Nanobody replacements against a DUF374 domain-containing protein

The site on this target, a DUF374 domain-containing protein from Acetobacteraceae, poses a problem of mixed chemistry. A helix presents aromatic and aliphatic side chains close to an acidic one, while the neighboring loop combines charged, hydrophobic and glycine residues. A binder has to cover the nonpolar surface without leaving nearby charges and backbone groups short of partners. All structures here are modeled, and every verdict on binding is a prediction drawn from the modeled interface, with nothing measured.

Target sequence: MGRRWKRPWRRLGKALLRSRAVTWLPSCYLTLCQRTIRWELRGTEHLRELTDREQGFVLAFWHECLPLMPLAWSAFWQSAQAGVPRKQGLVLVSRSRDGGMIGRMLQRFGLCAVAGSSSRGGTVAARRLLDGLRQGSIAVVVPDGPRGPRRRVSEGAVRLAAMAGVPVVPCAAHALPMHRIGTWDRMLIPLPFARGVAVAGRPILPDGGTAAFHAAVLQDALDMAADRAAEAVCA

Starting nanobody (VHH) sequence: EVQLVESGGGVVQPGGSLRLSCVASRIILDDYVMAWYRQTPGNQRDWLATISSKGTTTYADSVKGRFTVSRDNAKNTVYLQMNSLRPEDTALYYCRDYYPQYWGQGTLVTVSS

Predicted structure:
């Protein structure tokens, strides 16, 4: 009787500890990077003009930049002039355990996770991003994710922006020293105390023409921002 | 301040042709996406054509096959060649960068007998 009763509680306790430990270690690493990486922010005039407006915008970057972008996001808002209201950043995450973990990690950097309520493509999740954009929030989109191919823009970012009537800002970041993971996206993992550069390109307003045309424009702009960040961090 | 200046408008007979120019100052158009719009009184501006920094073009169905957008980066200029003009093409024509910060003053095109 006592052995059977104690096993469910120990199993629950281990699951809770494992879940918190899995979330805690990456969050601590990113917090250390947040506090120690020296950021140079380029193209911020494009972002500050948009943050002064009531309307939101889409912020897009390559999947390879995922570890860097919460850090650059934090650095941008820390550099914001007094009196400029901070816009809410909305990031789409899965409803899985991993998505919930990523959402908790993002909150440490002032980002709000939006969970998909239906499977996979989430018409409800897209509607929440659209509503957020119309209310002045920033929708964060990773156009080559989650499954790639690397540096190929899916049309979702430009379609979302067109539906909301808002621009897309192409962004990239790079850091040195760093380690690239040998995955499909070659994700950039910064080391603590690195030098970081983040680049915001000229906004894209997908007005007129096809989604395919605007996706190609966005893809070129993202590649250009990535090249500029990589070149600047080596200078 | 950035200025976009449209020119080349005028009065033309149906079936005629005009070439509009859009000249930019204080920016270099080489890496800009540029577009043409038109507006009739009391209506919203209608998109016509867009040209990317790499020269790729896209057109509204209403003008496809009749209008051609092109760019000459050495002259910092974007063109709209309008052929087979119709009375319904009568409007004020604007150029704009893809970034929505800048509009030109417009150039009037009138197609009438």
């Amino acid at each position: 009787m006592g052995r059977r009763w104690k096993r469910p509680w120990r199993r629950l306790g281990k699951a809770l500890l494992r879940s918190r430990a899995v979330t805690w270690l990456p969050s601590c690493y990113l917090t250390l990077c947040q506090r120690t990486i020296r950021w140079e922010l380029r193209g911020t005039e494009h972002l500050r003009e948009l943050t002064d407006r009531e309307q939101g915008f889409v912020l897009a970057f390559w999947h390879e930049c995922l570890p860097l972008m919460p850090l650059a996001w934090s650095a941008f808002w820390q550099s914001a002039q007094a009196g400029v209201p901070r816009k809410q950043g909305l990031v789409l995450v899965s409803r899985s355990r991993d998505g919930g973990m990523i959402g908790r990690m993002l909150q440490r950097f002032g980002l709000c996770a939006v969970a998909g309520s239906s499977s996979r493509g989430g018409t409800v999740a897209a509607r929440r991003l659209l509503d957020g954009l119309r209310q002045g929030s920033i929708a964060v989109v990773v156009p080559d994710g989650p499954r790639g191919p690397r540096r190929r823009v899916s049309e979702g970012a430009v379609r979302l922006a067109a539906m909301a009537g808002v621009p897309v800002v192409p962004c990239a970041a790079h850091a040195l020293p760093m380690h690239r993971i040998g995955t499909w996206d070659r994700m950039l993992i910064p080391l603590p105390f690195a030098r970081g550069v983040a680049v915001a390109g000229r906004p894209i307003l997908p007005d007129g023409g096809t989604a395919a045309f605007h996706a190609a424009v966005l893809q070129d702009a993202l590649d250009m921002a990535a090249d500029r960040a990589a070149e600047a961090v080596c200078a | 301040e950035v200025q976009l200046v449209e020119s080349g408008g005028g009065v033309v007979q149906p079936g005629g042709s005009l070439r509009l120019s859009c000249v930019a100052s204080r920016i270099i158009l080489d890496d800009y996406v540029m577009a043409w719009y038109r507006q009739t009184p009391g209506n919203q501006r209608d998109w016509l054509a867009t040209i990317s920094s790499k020269g790729t073009t896209t057109y509204a169905d209403s003008v496809k096959g009749r209008f051609t957008v092109s760019r000459d980066n050495a002259k910092n200029t974007v063109y709209l060649q309008m052929n087979s003009l119709r009375p319904e093409d009568t409007a004020l024509y604007y150029c704009r960068d893809y970034y929505p910060q800048y509009w030109g003053q417009g150039t009037l095109v009138t197609v009438s007998s």

Residues are numbered sequentially along each chain, without an antibody numbering scheme. The starting design is the current lead until a candidate improves on it, and each candidate is made from and compared with the current lead.

Tyr99Pro, in the binder's CDR3, is predicted to be harmful. In the current lead, Tyr99 forms a hydrogen bond to target Glu49 and rests against target Pro203. With proline, the model cannot place the binder reliably, so there are no new contacts to compare. Proline lacks the reach and hydroxyl of tyrosine and also restricts the backbone, and any of these differences could be responsible. Tyr99 stays.

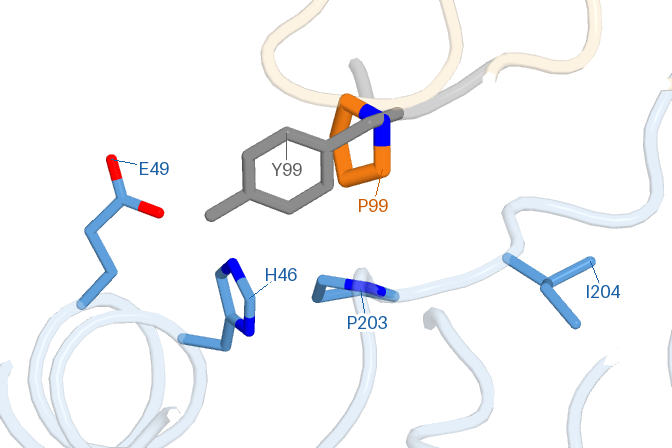
Tyr99Pro near target His46, Glu49, Pro203 and Ile204, with the old side chain in gray, the new one in orange and target residues in blue. Throughout, dashed lines are the polar contacts of just the one model drawn; only those that persist from model to model count as bonds in the text.

Tyr32Phe, in CDR1, is computed to be neutral. The binder's tyrosine lies against target Arg202, and phenylalanine does the same. Aromatic rings pair well with the flat, charged end of arginine, and the result suggests that the hydroxyl adds little here. With no advantage to carry forward, the current lead keeps Tyr32.

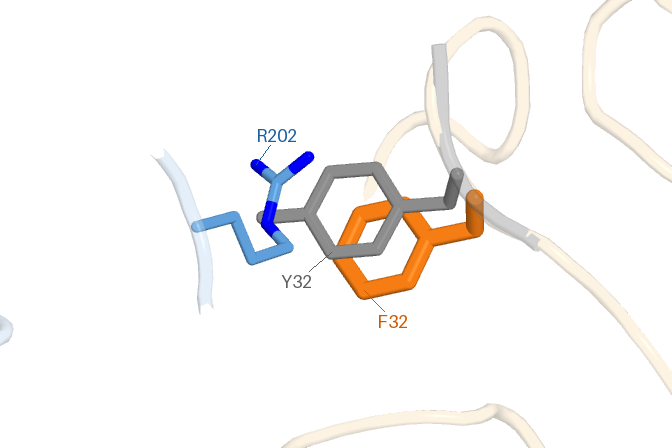
Tyr32Phe beside target Arg202.

Tyr98Ile, in CDR3, makes the nanobody less likely to bind, by the model. The tyrosine touches target Ile204, Leu205 and His214 and forms a hydrogen bond to that histidine, linking the target's loop and helix. The isoleucine candidate has no trustworthy docked arrangement. A short, branched side chain probably cannot span both surfaces, and it offers no hydrogen bond, so hydrophobicity alone seems insufficient. The replacement is dropped.

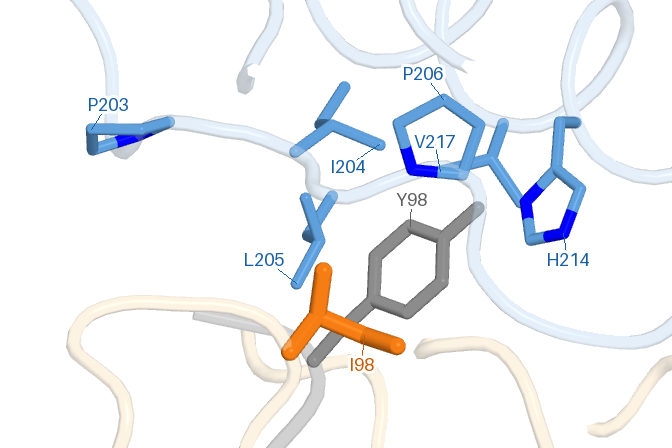
Tyr98Ile among target Pro203, Ile204, Leu205, Pro206, His214 and Val217.

Lys54His, in CDR2, gives a predicted loss. The binder's lysine lies alongside target Asp220 and forms a salt bridge with it, whereas the histidine version yields too uncertain a complex to read. Histidine is shorter and mostly uncharged at neutral pH, which plausibly makes it a poor partner for this carboxylate. Lys54 is retained.

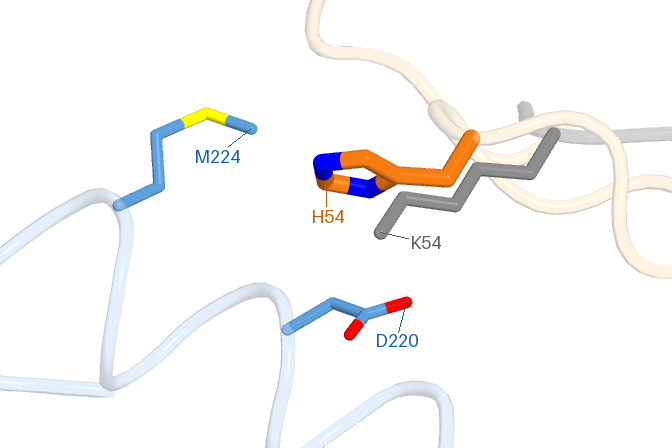
Lys54His near target Asp220 and Met224.

Thr58Asp, also in CDR2, is computed to be favorable. Threonine touches only target Phe213. Aspartate keeps that contact, settles against target Thr210, and forms hydrogen bonds to both its side chain and its backbone. A carboxylate is a good acceptor for a hydroxyl and an exposed backbone amide, and this pairing appears to outweigh the disappearance of the hydrogen bond between binder Tyr37 and target Asp207. The candidate becomes the current lead.

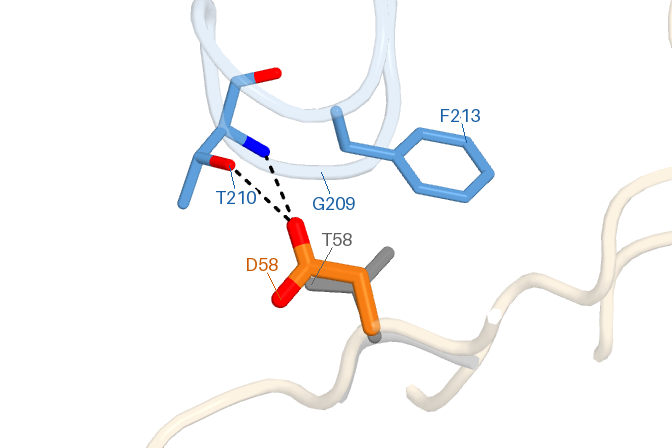
Thr58Asp with target Gly209, Thr210 and Phe213.

Pro100Gly, in CDR3, comes out as unfavorable in the calculation. Neither residue maintains contact with the target, but the neighbors change: binder Tyr99 picks up target Arg202 and Ile204, while binder Gln101 loses target Leu205. One interpretation is that proline holds CDR3 in a useful shape and the much more flexible glycine loosens it. The current lead keeps Pro100.

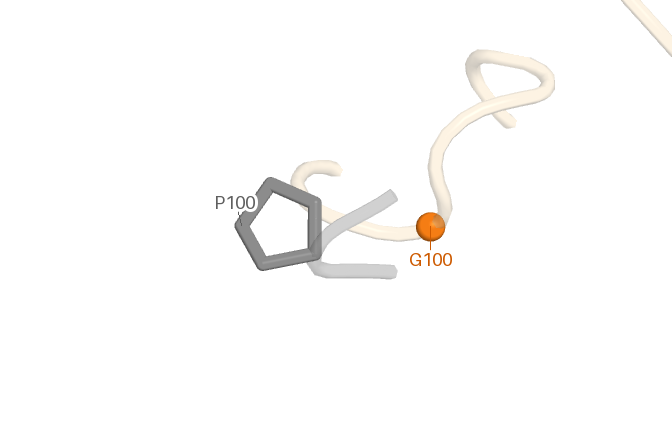
Pro100Gly, with no target residue close enough to be drawn.

Leu29Asp, in CDR1, is predicted to be harmless, though no better. Leucine has no persistent target contact, and aspartate only grazes target Arg202. Elsewhere, binder Asp30 meets target Met224, binder Asp31 leans on Arg202, and Tyr37 recovers its hydrogen bond to target Asp207. These additions bring no net benefit, and the contacts do not show why. The replacement is not carried forward.

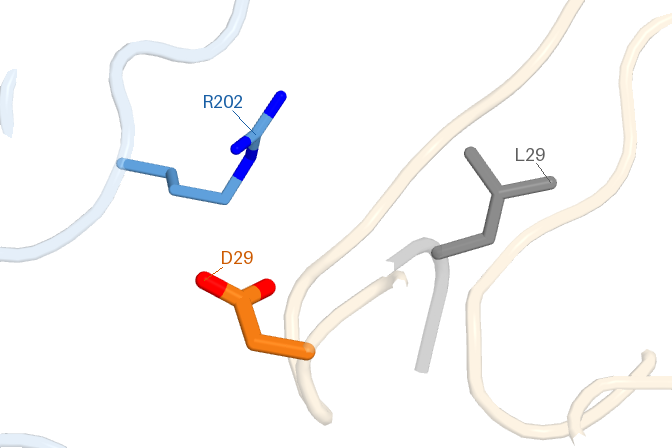
Leu29Asp near target Arg202, with the old binder laid onto the new pose.

For Asp31Ile, in the same loop, the prediction is a loss. In the current lead, the backbone of binder Asp31 forms a hydrogen bond to target Arg202, while isoleucine only brushes that residue. The arginine acquires other partners, a salt bridge with binder Asp97 and a hydrogen bond to the backbone of Tyr99, yet these do not compensate. Since the original bond uses the backbone, the effect may come through loop shape, or through removing a negative charge near the arginine. Asp31 stays.

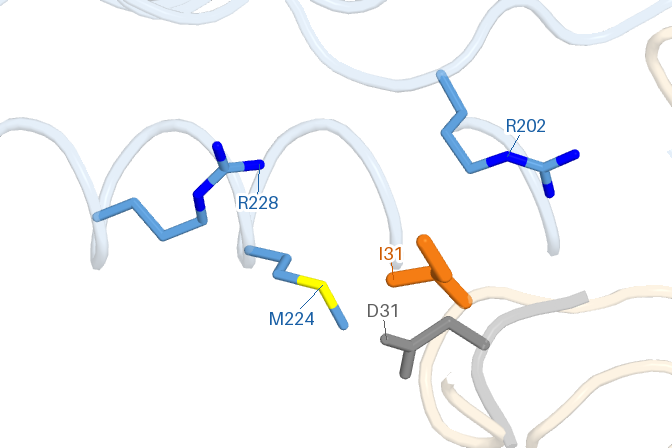
Asp31Ile near target Arg202, Met224 and Arg228.

Ile51Leu, in CDR2, is computed to be unfavorable. Isoleucine has only a glancing contact with target Phe213, and leucine has no consistent one. The hydrogen bond from Tyr37 to target Asp207 returns, so that bond does not guarantee improvement. The contacts explain little, although isoleucine's branching close to the backbone may help support the CDR2 strand. The current lead is unchanged.

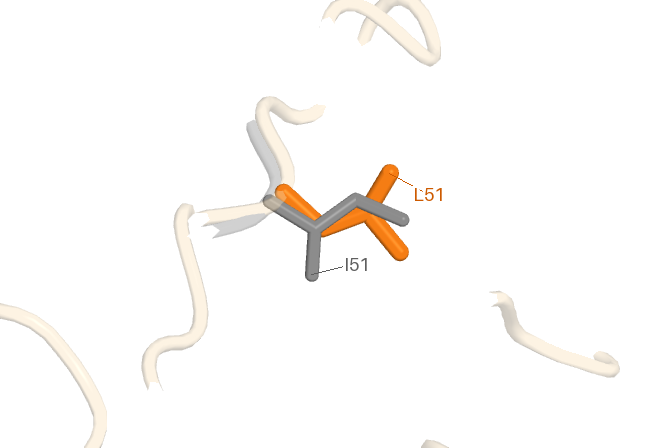
Ile51Leu, shown without target residues because none is close enough.

Met34Ile, in CDR1, yields a predicted gain. Neither side chain holds a contact with the target. In the new model, Tyr37 regains its hydrogen bond to target Asp207, and binder Tyr98 extends to target Val217. This position usually faces the core of a nanobody, so the stiffer isoleucine may help seat the neighboring residues, though the contacts cannot establish that. The candidate takes over as the current lead, carrying Ile34 and Asp58.

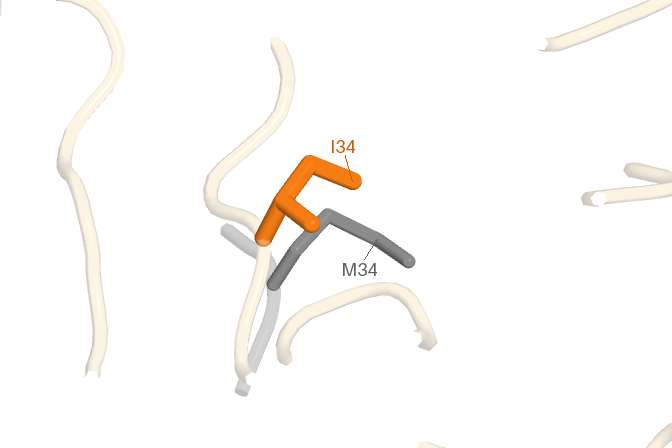
Met34Ile, with no target residue near enough to appear.

Ile28Pro, in CDR1, leaves predicted binding essentially unchanged. The position makes no lasting target contact with either residue. Binder Tyr98 recovers a contact with target Leu205 that the current lead lacks, without an apparent benefit. This part of the loop seems to tolerate a constrained backbone, but the current lead keeps Ile28.

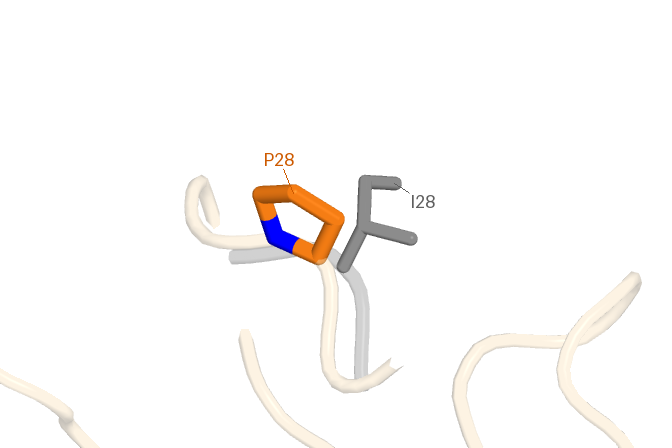
Ile28Pro, with no target residue within drawing range.

Ser52Pro, in CDR2, produces a large predicted loss. Both serine and proline sit against target Phe213, and Tyr98 again reaches target Leu205, but binder Lys54 no longer lies closely against target Asp220. Proline removes a hydroxyl and a backbone amide hydrogen that could stabilize the CDR2 turn, so a distorted loop is a plausible cause. The contact changes alone look modest for so large an effect. Ser52 is kept.

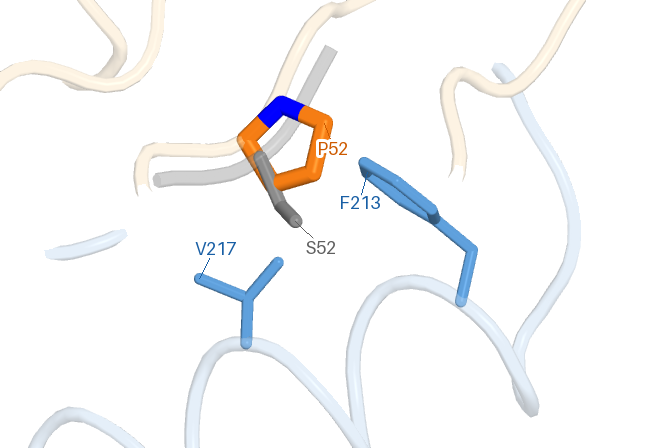
Ser52Pro beside target Phe213 and Val217.

Ile51Arg, in CDR2, is predicted to be harmful. Arginine, like isoleucine, only skims target Phe213. Tyr98 gains target Leu205, but binder Val33 loses target Val217, and the salt bridge between binder Arg96 and target Asp207 disappears. Since leucine also fares worse here, charge cannot be the whole account. Both results fit the inference that isoleucine's particular shape supports the binder's fold beneath the interface. Ile51 remains.

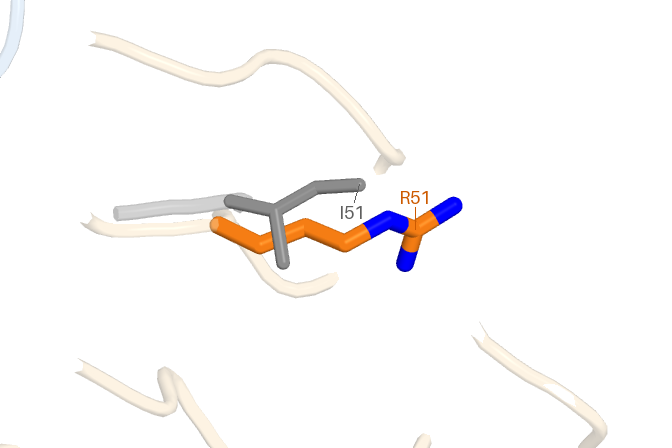
Ile51Arg, with no target residue lying close enough to be shown.

Thr50Ile, in CDR2, is predicted to be helpful. Both residues touch target Phe213, but isoleucine exchanges a hydroxyl for more hydrocarbon while keeping the branched shape, which likely suits the aromatic ring better. Binder Val33 now joins the contact with Phe213, Tyr37 adds a hydrogen bond to the backbone of target Asp207, and Tyr98 reaches target Leu205. The candidate becomes the current lead.

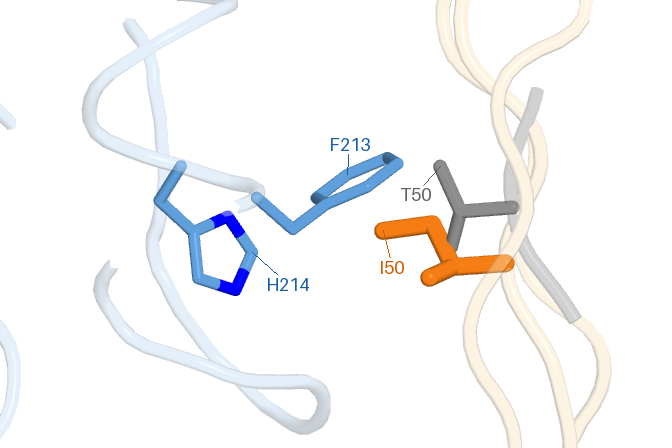
Thr50Ile next to target Phe213 and His214.

The best design overall combines Met34Ile, Thr50Ile and Thr58Asp. It shows a large predicted gain over the starting nanobody, although confidence in its modeled interface is only moderate.

Final nanobody sequence: EVQLVESGGGVVQPGGSLRLSCVASRIILDDYVIAWYRQTPGNQRDWLAIISSKGTTDYADSVKGRFTVSRDNAKNTVYLQMNSLRPEDTALYYCRDYYPQYWGQGTLVTVSS

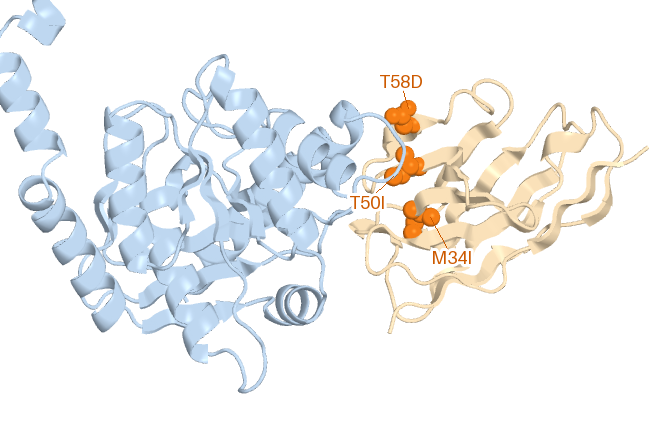
The whole final complex, with the target in pale blue, the binder in pale orange and the side chains that differ from the start as orange spheres.

For this target, the predictions favor a largely nonpolar seat for Phe213, edged with well-placed polar groups. Binder Val33, Ile50, Ser52, Thr56 and Asp58 surround that ring, with a branched hydrophobic side chain preferred over threonine at position 50 and an acidic one at position 58 to pair with target Thr210. Binder Tyr98 supplies a ring and hydrogen bond that connect target Ile204, Leu205, His214 and Val217. Binder Tyr99 also appears important, although its partners shift: in the final model it lies against target Leu50, Pro167 and Pro203 and forms a hydrogen bond to target Arg53.

Around this center, the models favor a long, positive side chain at binder position 54 for target Asp220, and Asp31 with either tyrosine or phenylalanine at position 32 for target Arg202. Binder Arg96 and Tyr37 engage target Asp207, Trp47 covers target Gly208 and Gly209, and Gln101 meets target Leu205, though none of these binder residues is tested by replacement. Behind the interface, the predictions prefer isoleucine at binder positions 34 and 51 and proline at 100. They argue against proline at 99 and especially at 52, isoleucine at 31 or 98, histidine at 54, leucine or arginine at 51, and glycine at 100.